Designing a minibinder against a deoxyribosyltransferase family protein

A lone histidine stands at one end of the binding site on this target, a member of the deoxyribosyltransferase family. Beside it, two helices present leucines, valines and isoleucines, bordered by lysines, an arginine and aspartates. The structures and outcomes that follow are all computed predictions, and none has been checked by experiment.

Target sequence: MKKVYIAGHCLTVGSQLQRNQEKEMIHQLGHELYNPMDNKEINDKKNAVQEGLAERIVKHDTNAIMWADTILIEPLPEALGTHVELGQIKGMKDLSLLIDVVLKDDDIDSDHKLRIIKKLTDKILDKEVIAHYGDIRRVKGITESEDRRSLGINQYVYGTVLQLTNGKGFTEQEDLREAIGTAEPF

Starting binder: LEKEYSGEELIAMLKEAKKELEKAPESPDVYALIILANMYKDSPDDKETIEWLIERILREVKKHQ

Predicted starting complex, target first:
């Protein structure tokens, strides 16, 4: 029995039919599944809390990706959230390959392995992400929610940006110089 | 490897080992070792790890000769 994460957009009637057919096929094969379209905490428009929704979507779907042993994925060009999921899984596997090379080596002891893995994980965790978003199609003069930049962007993309920037989100173009900072003289 | 090398000398040796590894057929281990070599090229103070990487990379290169 497999645990299948279903990844693909649900933006059209046709894509919803495709997700439902995938769900039915997986059930008929006798496997468990997670379909993000069915998660009421993030997709129940009537009852879902809108504050923090983008971050909540990423958190729930990331937990399901970790639960799954099989990813069924349709990364169509318009499937922006699905593209993020694809890169997320790729990054997880790449990091795991680095760790595995260290862990399986017979010529270094456990303390040395831990030191290498610690440096690797610190290097990843210490990466600064500065996101910016100069989409000129943003609507002027219309009252939007406090989270209006996310409304003009795919929720999984936005939630990922929020997590990677520790909640800061997008940096304005005029602030990029300060955010990046000038190199210190040696 | 009985001679004591400076960290900078070890980084130069690591860069040469990486160049040999880049000629090897692609595999998950080759891919991972190249990334690890790039990570340590700016860390001359961790001589023990750089020495290990050199030896591990050369062992991998040998598998493909």
């Amino acid at each position: 029995m497999k645990k299948v994460y279903i990844a693909g957009h649900c933006l059209t009637v046709g894509s919803q039919l495709q997700r439902n057919q995938e769900k039915e096929m997986i059930h008929q094969l006798g496997h468990e599944l997670y379909n993000p379209m069915d998660n009421k905490e993030i997709n129940d428009k009537k009852n879902a809390v809108q504050e923090g929704l983008a971050e909540r979507i990423v958190k729930h779907d990331t937990n399901a990706i970790m639960w799954a042993d099989t990813i069924l994925i349709e990364p169509l060009p318009e499937a922006l959230g699905t593209h993020v999921e694809l890169g997320q899984i790729k990054g997880m596997k790449d990091l795991s390959l680095l760790i595995d090379v260290v862990l399986k080596d017979d010529d270094i002891d456990s303390d040395h392995k831990l030191r290498i893995i610690k440096k690797l994980t610190d290097k990843i965790l210490d990466k600064e992400v500065i996101a910016h978003y100069g989409d000129i199609r943003r609507v002027k003069g219309i009252t939007e929610s406090e989270d209006r930049r996310s409304l003009g962007i795919n929720q999984y993309v936005y939630g990922t940006v929020l997590q990677l920037t520790n909640g800061k989100g997008f940096t304005e173009q005029e602030d990029l110089r300060e955010a990046i900072g000038t190199a210190e003289p040696f | 490897l009985e001679k004591e090398y400076s960290g900078e000398e070890l980084i130069a040796m690591l860069k040469e080992a990486k160049k040999e590894l880049e000629k090897a057929p692609e595999s998950p281990d080759v891919y991972a070792l190249i990334i690890l070599a790039n990570m340590y090229k700016d860390s001359p103070d961790d001589k023990e790890t750089i020495e290990w990487l050199i030896e591990r990379i050369l062992r991998e290169v040998k598998k493909h000769q």

The binder has 65 residues, so any residue numbered 90 or above belongs to the target. It faces the site with its second and third helices and the loop between them. Each trial is compared with the parent, the best design up to that point.

1. What does T49V do in the binder's third helix? Result: a predicted gain, and this design becomes the parent. Thr49 hydrogen-bonds to the target's His112 and Arg115 and rests against Ile116. Valine, similar in shape but without the hydroxyl, gives up both bonds and packs against Ile116 and Lys119. A nonpolar group probably suits this spot better, though contacts also shift elsewhere, with Tyr40 moving from Lys119 to Leu120 and Lys123.

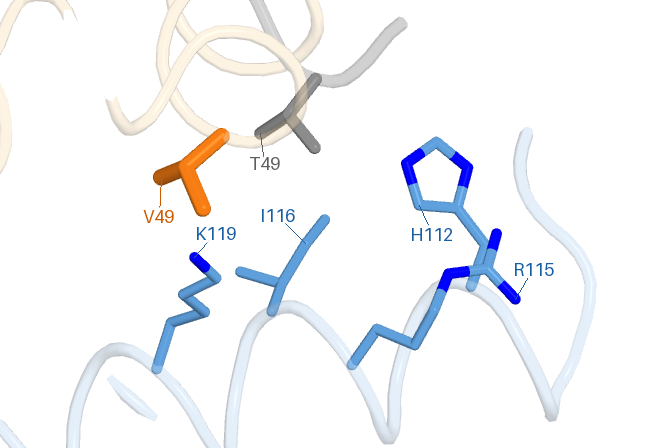
T49V beside the target's His112, Arg115, Ile116 and Lys119, with the old side chain gray, the new one orange and target residues blue. Here and below, any dashes link polar atoms that lie close in one sampled model; the description keeps to bonds found in a majority of the models.

2. How does the binder fare with Y31F and M39A in the second helix and R56K in the third? Result: it is a poorer predicted binder. Phe31 still lies against Asp94 and Leu97 but cannot make the tyrosine's hydrogen bonds to Lys90 and Asp94. Ala39 keeps to Lys123, adding a backbone hydrogen bond, but loses methionine's reach to Leu120 and Ile124. Lys56, like arginine, only grazes the target. Either set of lost contacts could be responsible.

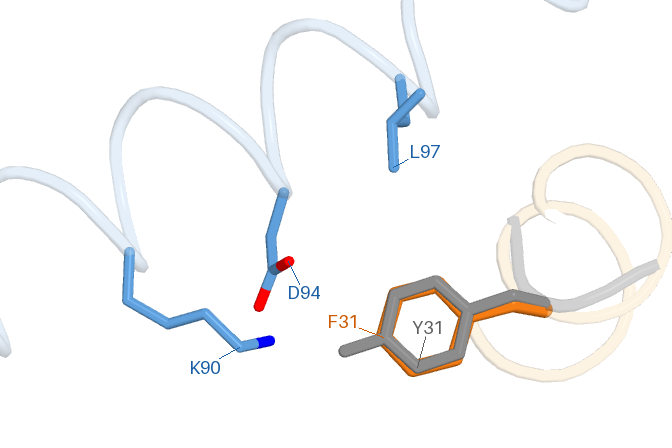
Y31F with the target's Lys90, Asp94 and Leu97.

3. Suppose Y31K and L36M are joined by D46Q in the loop? Result: a predicted loss. Lys31 holds none of the tyrosine's contacts, and neutral Gln46 gives up a salt bridge to Lys119. Met36 keeps leucine's contact with Leu98 but exchanges Leu120 for Val101. The lost polar contacts are plausible causes, but the three replacements cannot be separated.

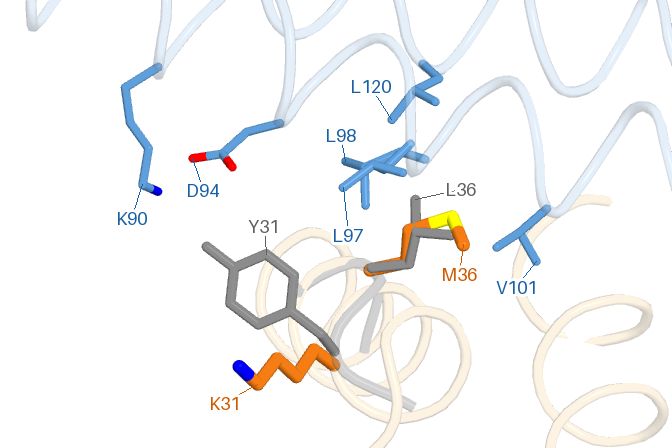
L36M and Y31K with the target's Lys90, Asp94, Leu97, Leu98, Val101 and Leu120.

4. And if Y31K comes with P28K and Y40F? Result: predicted binding is about unchanged, and the parent stays. Lys31 again makes no lasting contact, while Lys28 brushes Leu97 as proline does. Phe40 loses the tyrosine's hydrogen bond to the Leu120 backbone but packs against Lys119 and Leu120 as well as Lys123. Either Tyr31 is dispensable or another replacement makes up for it.

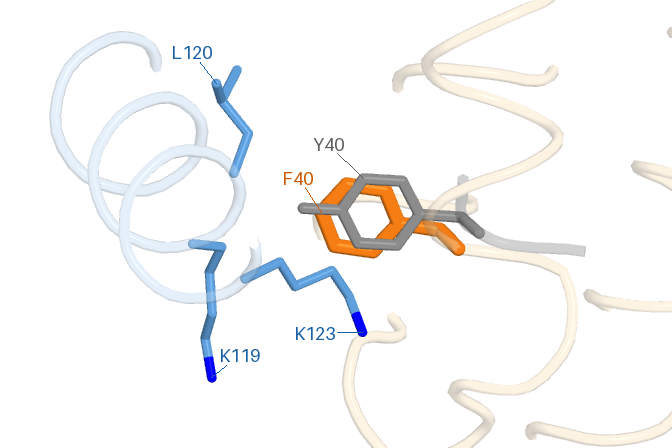
Y40F with the target's Lys119, Leu120 and Lys123.

5. What follows from L36I, S43G and R59V together? Result: no clear predicted change, so none is kept. Ile36 touches Leu98 and Leu120, just as leucine does. Gly43 loses a hydrogen bond to Lys123, and Val59 loses salt bridges to Asp105 and Asp107. Meanwhile, Glu48 gains a salt bridge to Lys119, which may offset part of the cost.

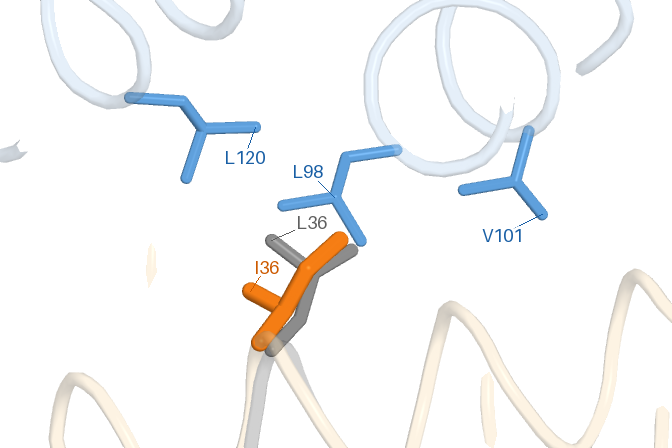
L36I with the target's Leu98, Val101 and Leu120.

6. What about R59Y alone, toward the end of the third helix? Result: a predicted loss. Arg59 pairs its positive charge with Asp105 and Asp107 in a target loop, whereas tyrosine finds no stable partner. Charge pairing probably helps here, although the valine in trial 5 shows that its removal can be tolerated alongside other changes.

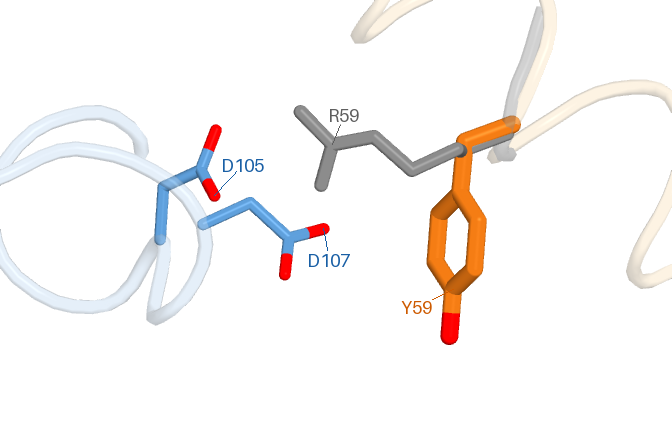
R59Y with the target's Asp105 and Asp107.

7. Where do S6T, L36M and Y40F take the design? Result: to a better predicted binder, which becomes the parent with all three replacements. Residue 6 stays clear of the target. Met36 retains Leu98 and Leu120 and adds Val101, and Phe40 again trades its hydrogen bond for broader packing on Lys119, Leu120 and Lys123. Fuller coverage of the nonpolar surface is a likely explanation. Both interface replacements have appeared in trials without a gain, however, and neither can be credited alone.

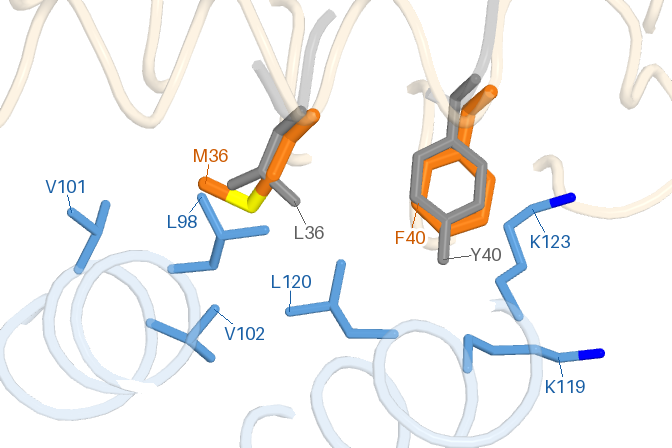
L36M and Y40F with the target's Leu98, Val101, Val102, Lys119, Leu120 and Lys123.

8. What happens with L33A, M36A and D46S? Result: a large predicted loss. Ala33 no longer reaches Val101, and Ala36 keeps only a faint touch on Leu98 out of methionine's three contacts. Ser46 loses the salt bridge to Lys119, and the bridge from Asp29 to Lys104 also disappears. The smaller side chains probably leave the nonpolar patch underfilled while weakening the charge pairing around it.

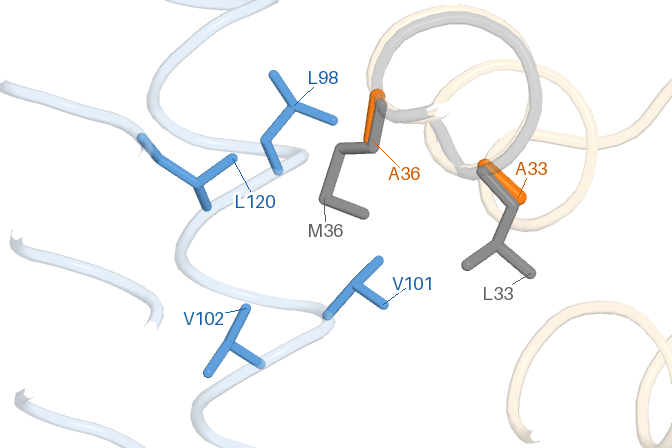
M36A and L33A with the target's Leu98, Val101, Val102 and Leu120.

9. How do A32V, M39F and R56L compare with the parent? Result: they make a much poorer predicted binder. Val32 adds Val101 to its contacts, Phe39 adds Ile124 and Lys127, and Leu56 remains at the margin. But Asp29 loses its salt bridge to Lys104, and Tyr31 stops packing on Asp94 and Leu97. The extra bulk may disturb the seating of the second helix.

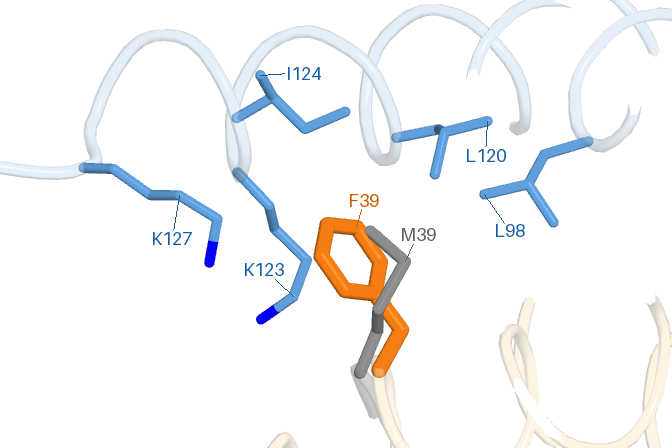
M39F with the target's Leu98, Leu120, Lys123, Ile124 and Lys127.

10. What is the effect of L33V, R56V and R59Q? Result: a predicted loss. The shorter Val33 only skims Val101, where leucine packs against it. Val56 has little contact, like the arginine before it, and uncharged Gln59 lets go of Asp105 and Asp107. Thinner packing and missing salt bridges may both contribute.

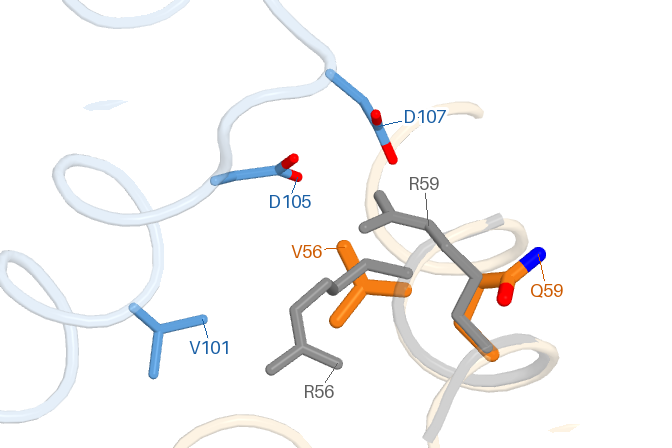
R59Q and R56V with the target's Val101, Asp105 and Asp107.

11. What does R56W do by itself? Result: the design is a poorer predicted binder. Arginine hardly meets the target, while tryptophan lies against Val101, Lys104 and Asp105. At the same time Leu33 loses its packing on Val101, and Arg59 its packing on Asp107. The ring may displace useful neighbors, and it also removes a positive charge near the target's aspartates.

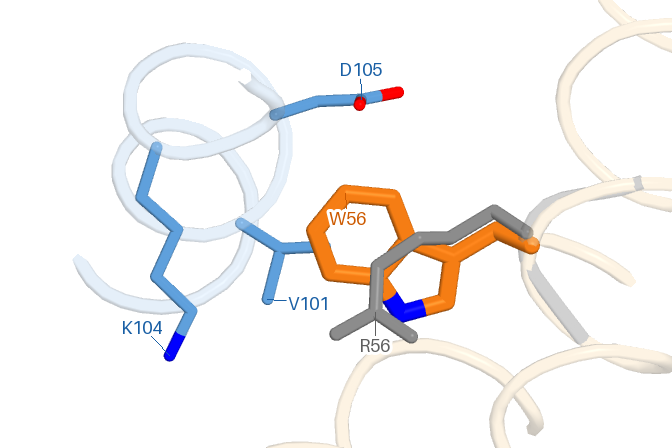
R56W with the target's Val101, Lys104 and Asp105.

12. How does A32I play out in the second helix? Result: a predicted loss. Alanine sits against Leu97 and Leu98, and isoleucine adds Asp94 and Val101. Yet Tyr31 comes away from Leu97, and Ile35 from Leu98. Together with the valine in trial 9, this suggests that a small residue here lets its neighbors lie close to the target.

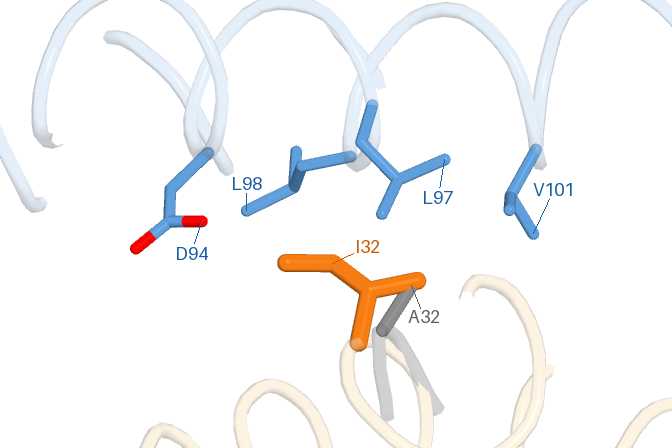
A32I with the target's Asp94, Leu97, Leu98 and Val101.

13. What comes of D29E, Y31A and E48D? Result: a poorer predicted binder. Glu29 fails to keep the salt bridge to Lys104, and Ala31 loses all the tyrosine's contacts. Asp48 still pairs with Arg115 and adds Lys119, but loses glutamate's hydrogen bond and packing with His112. Keeping a charge does not guarantee keeping its contacts, though no single replacement can be blamed.

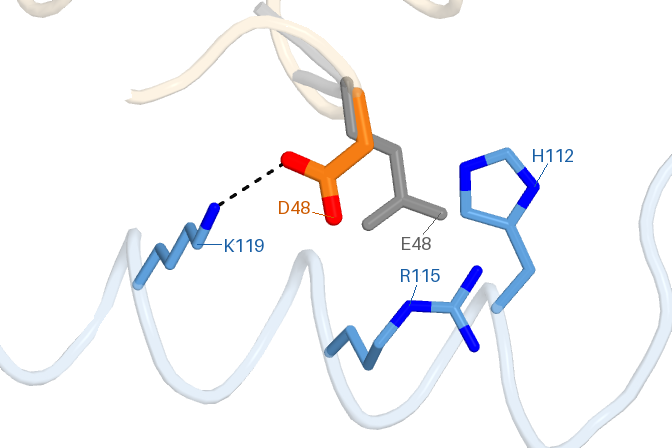
E48D with the target's His112, Arg115 and Lys119.

14. Suppose the replacements are P28I, D46Q and R56Q? Result: a large predicted loss. Ile28 rests on Leu97 as proline does, and Gln56 gains a hydrogen bond to Asp105. Gln46 still touches Lys119, but without the salt bridge. Ala32, Leu33 and Val49 each lose a nonpolar contact, so the cost may reflect looser packing across the interface as well as the lost charge pair.

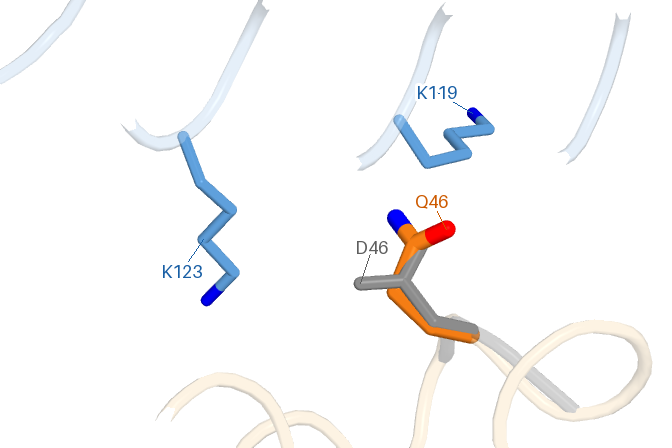
D46Q with the target's Lys119 and Lys123.

15. What does P28K do on its own, at the start of the second helix? Result: essentially no predicted change, and the parent stays. Lysine packs against Leu97 just as proline does, presumably through the carbon portion of its side chain.

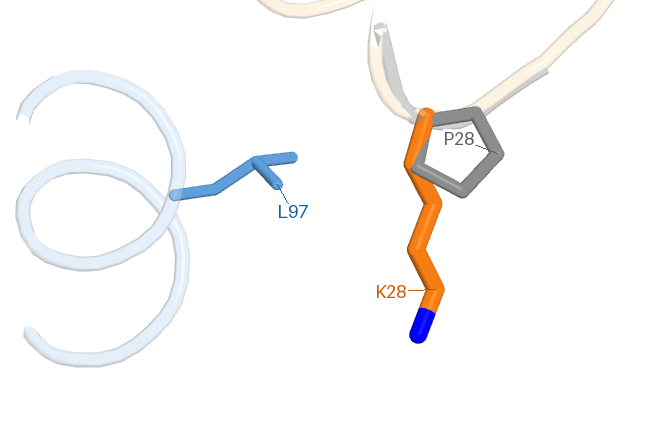
P28K with the target's Leu97.

16. And P28M at the same position? Result: predicted binding again stays about level, so proline remains. Methionine makes the same contact with Leu97 and adds no other. This edge position appears to accept quite different side chains.

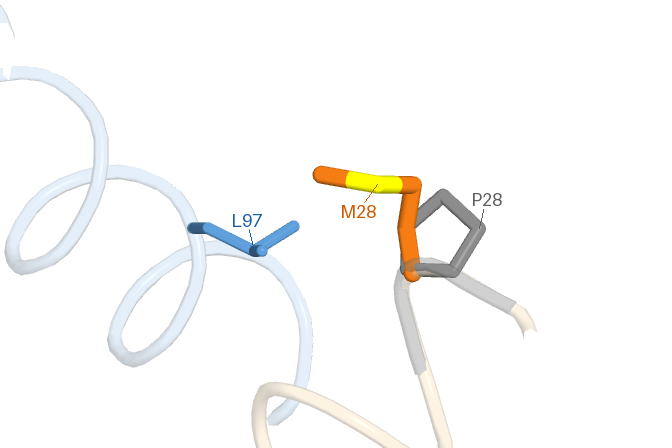
P28M with the target's Leu97.

17. What does M39Y do near the other end of that helix? Result: a large predicted loss. Methionine packs against Leu120 and Lys123, whereas tyrosine keeps Lys123 and exchanges Leu120 for Ile124. That swap alone hardly explains so large a drop. Phenylalanine keeps Leu120 in trial 9 and is also part of a large loss, so a rigid ring may simply fit here less well than a flexible chain.

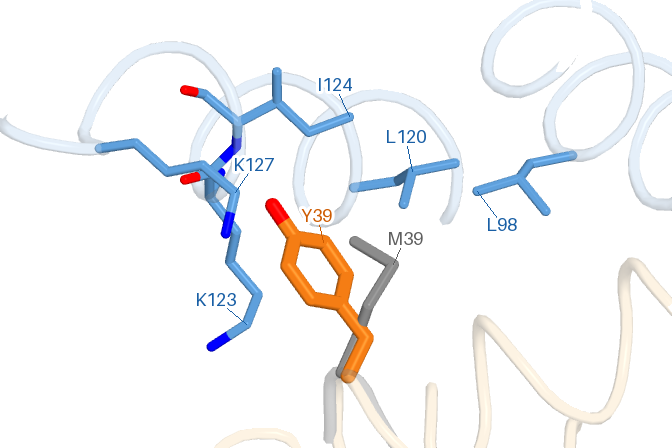
M39Y with the target's Leu98, Leu120, Lys123, Ile124 and Lys127.

The best design overall comes from trial 7 and carries S6T, L36M, Y40F and T49V. It is a far better predicted binder than the starting design, and its interface is modelled with confidence.

Final binder: LEKEYTGEELIAMLKEAKKELEKAPESPDVYALIIMANMFKDSPDDKEVIEWLIERILREVKKHQ

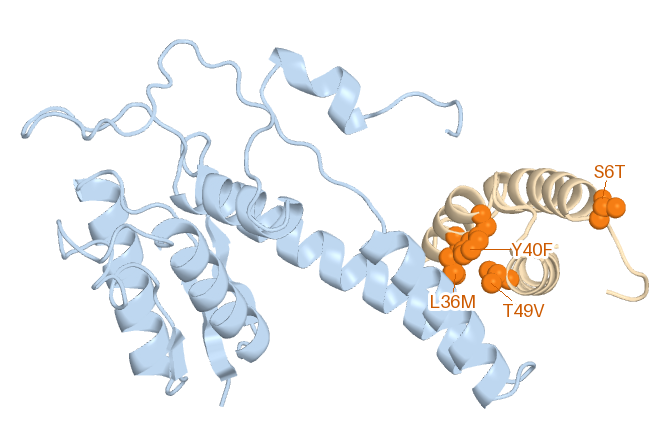
The final complex, with the target pale blue, the binder pale orange and the side chains that differ from the start as orange spheres.

What does this target want from a binder? The predictions favor closely fitted nonpolar side chains over its Leu97, Leu98, Val101, Ile116 and Leu120. That means a small Ala32, a flexible Met39 and valine rather than threonine at 49, with Leu33, Met36 and Phe40 supported as parts of combinations. Ile35 and Trp52, never varied, complete this surface, the tryptophan spanning Val101, Val102, Ile108 and Ile116 and hydrogen-bonding to Asp105.

Around the rim, the predictions favor complementary charges: Asp29 against Lys104, Asp46 against Lys119, Glu48 against Arg115 and His112, and Arg59 against Asp105 and Asp107. Most of this evidence comes from combined replacements. Tyr31 adds hydrogen bonds to Lys90 and Asp94, although it and Arg59 can each be lost in some settings, and position 28 tolerates lysine or methionine.

The predictions argue against extra bulk at 32, aromatic rings at 39, 56 or 59, and shrinking 33 and 36 together. A side chain that touches more of the target can still make a poorer predicted binder, particularly when its neighbors lose their own contacts.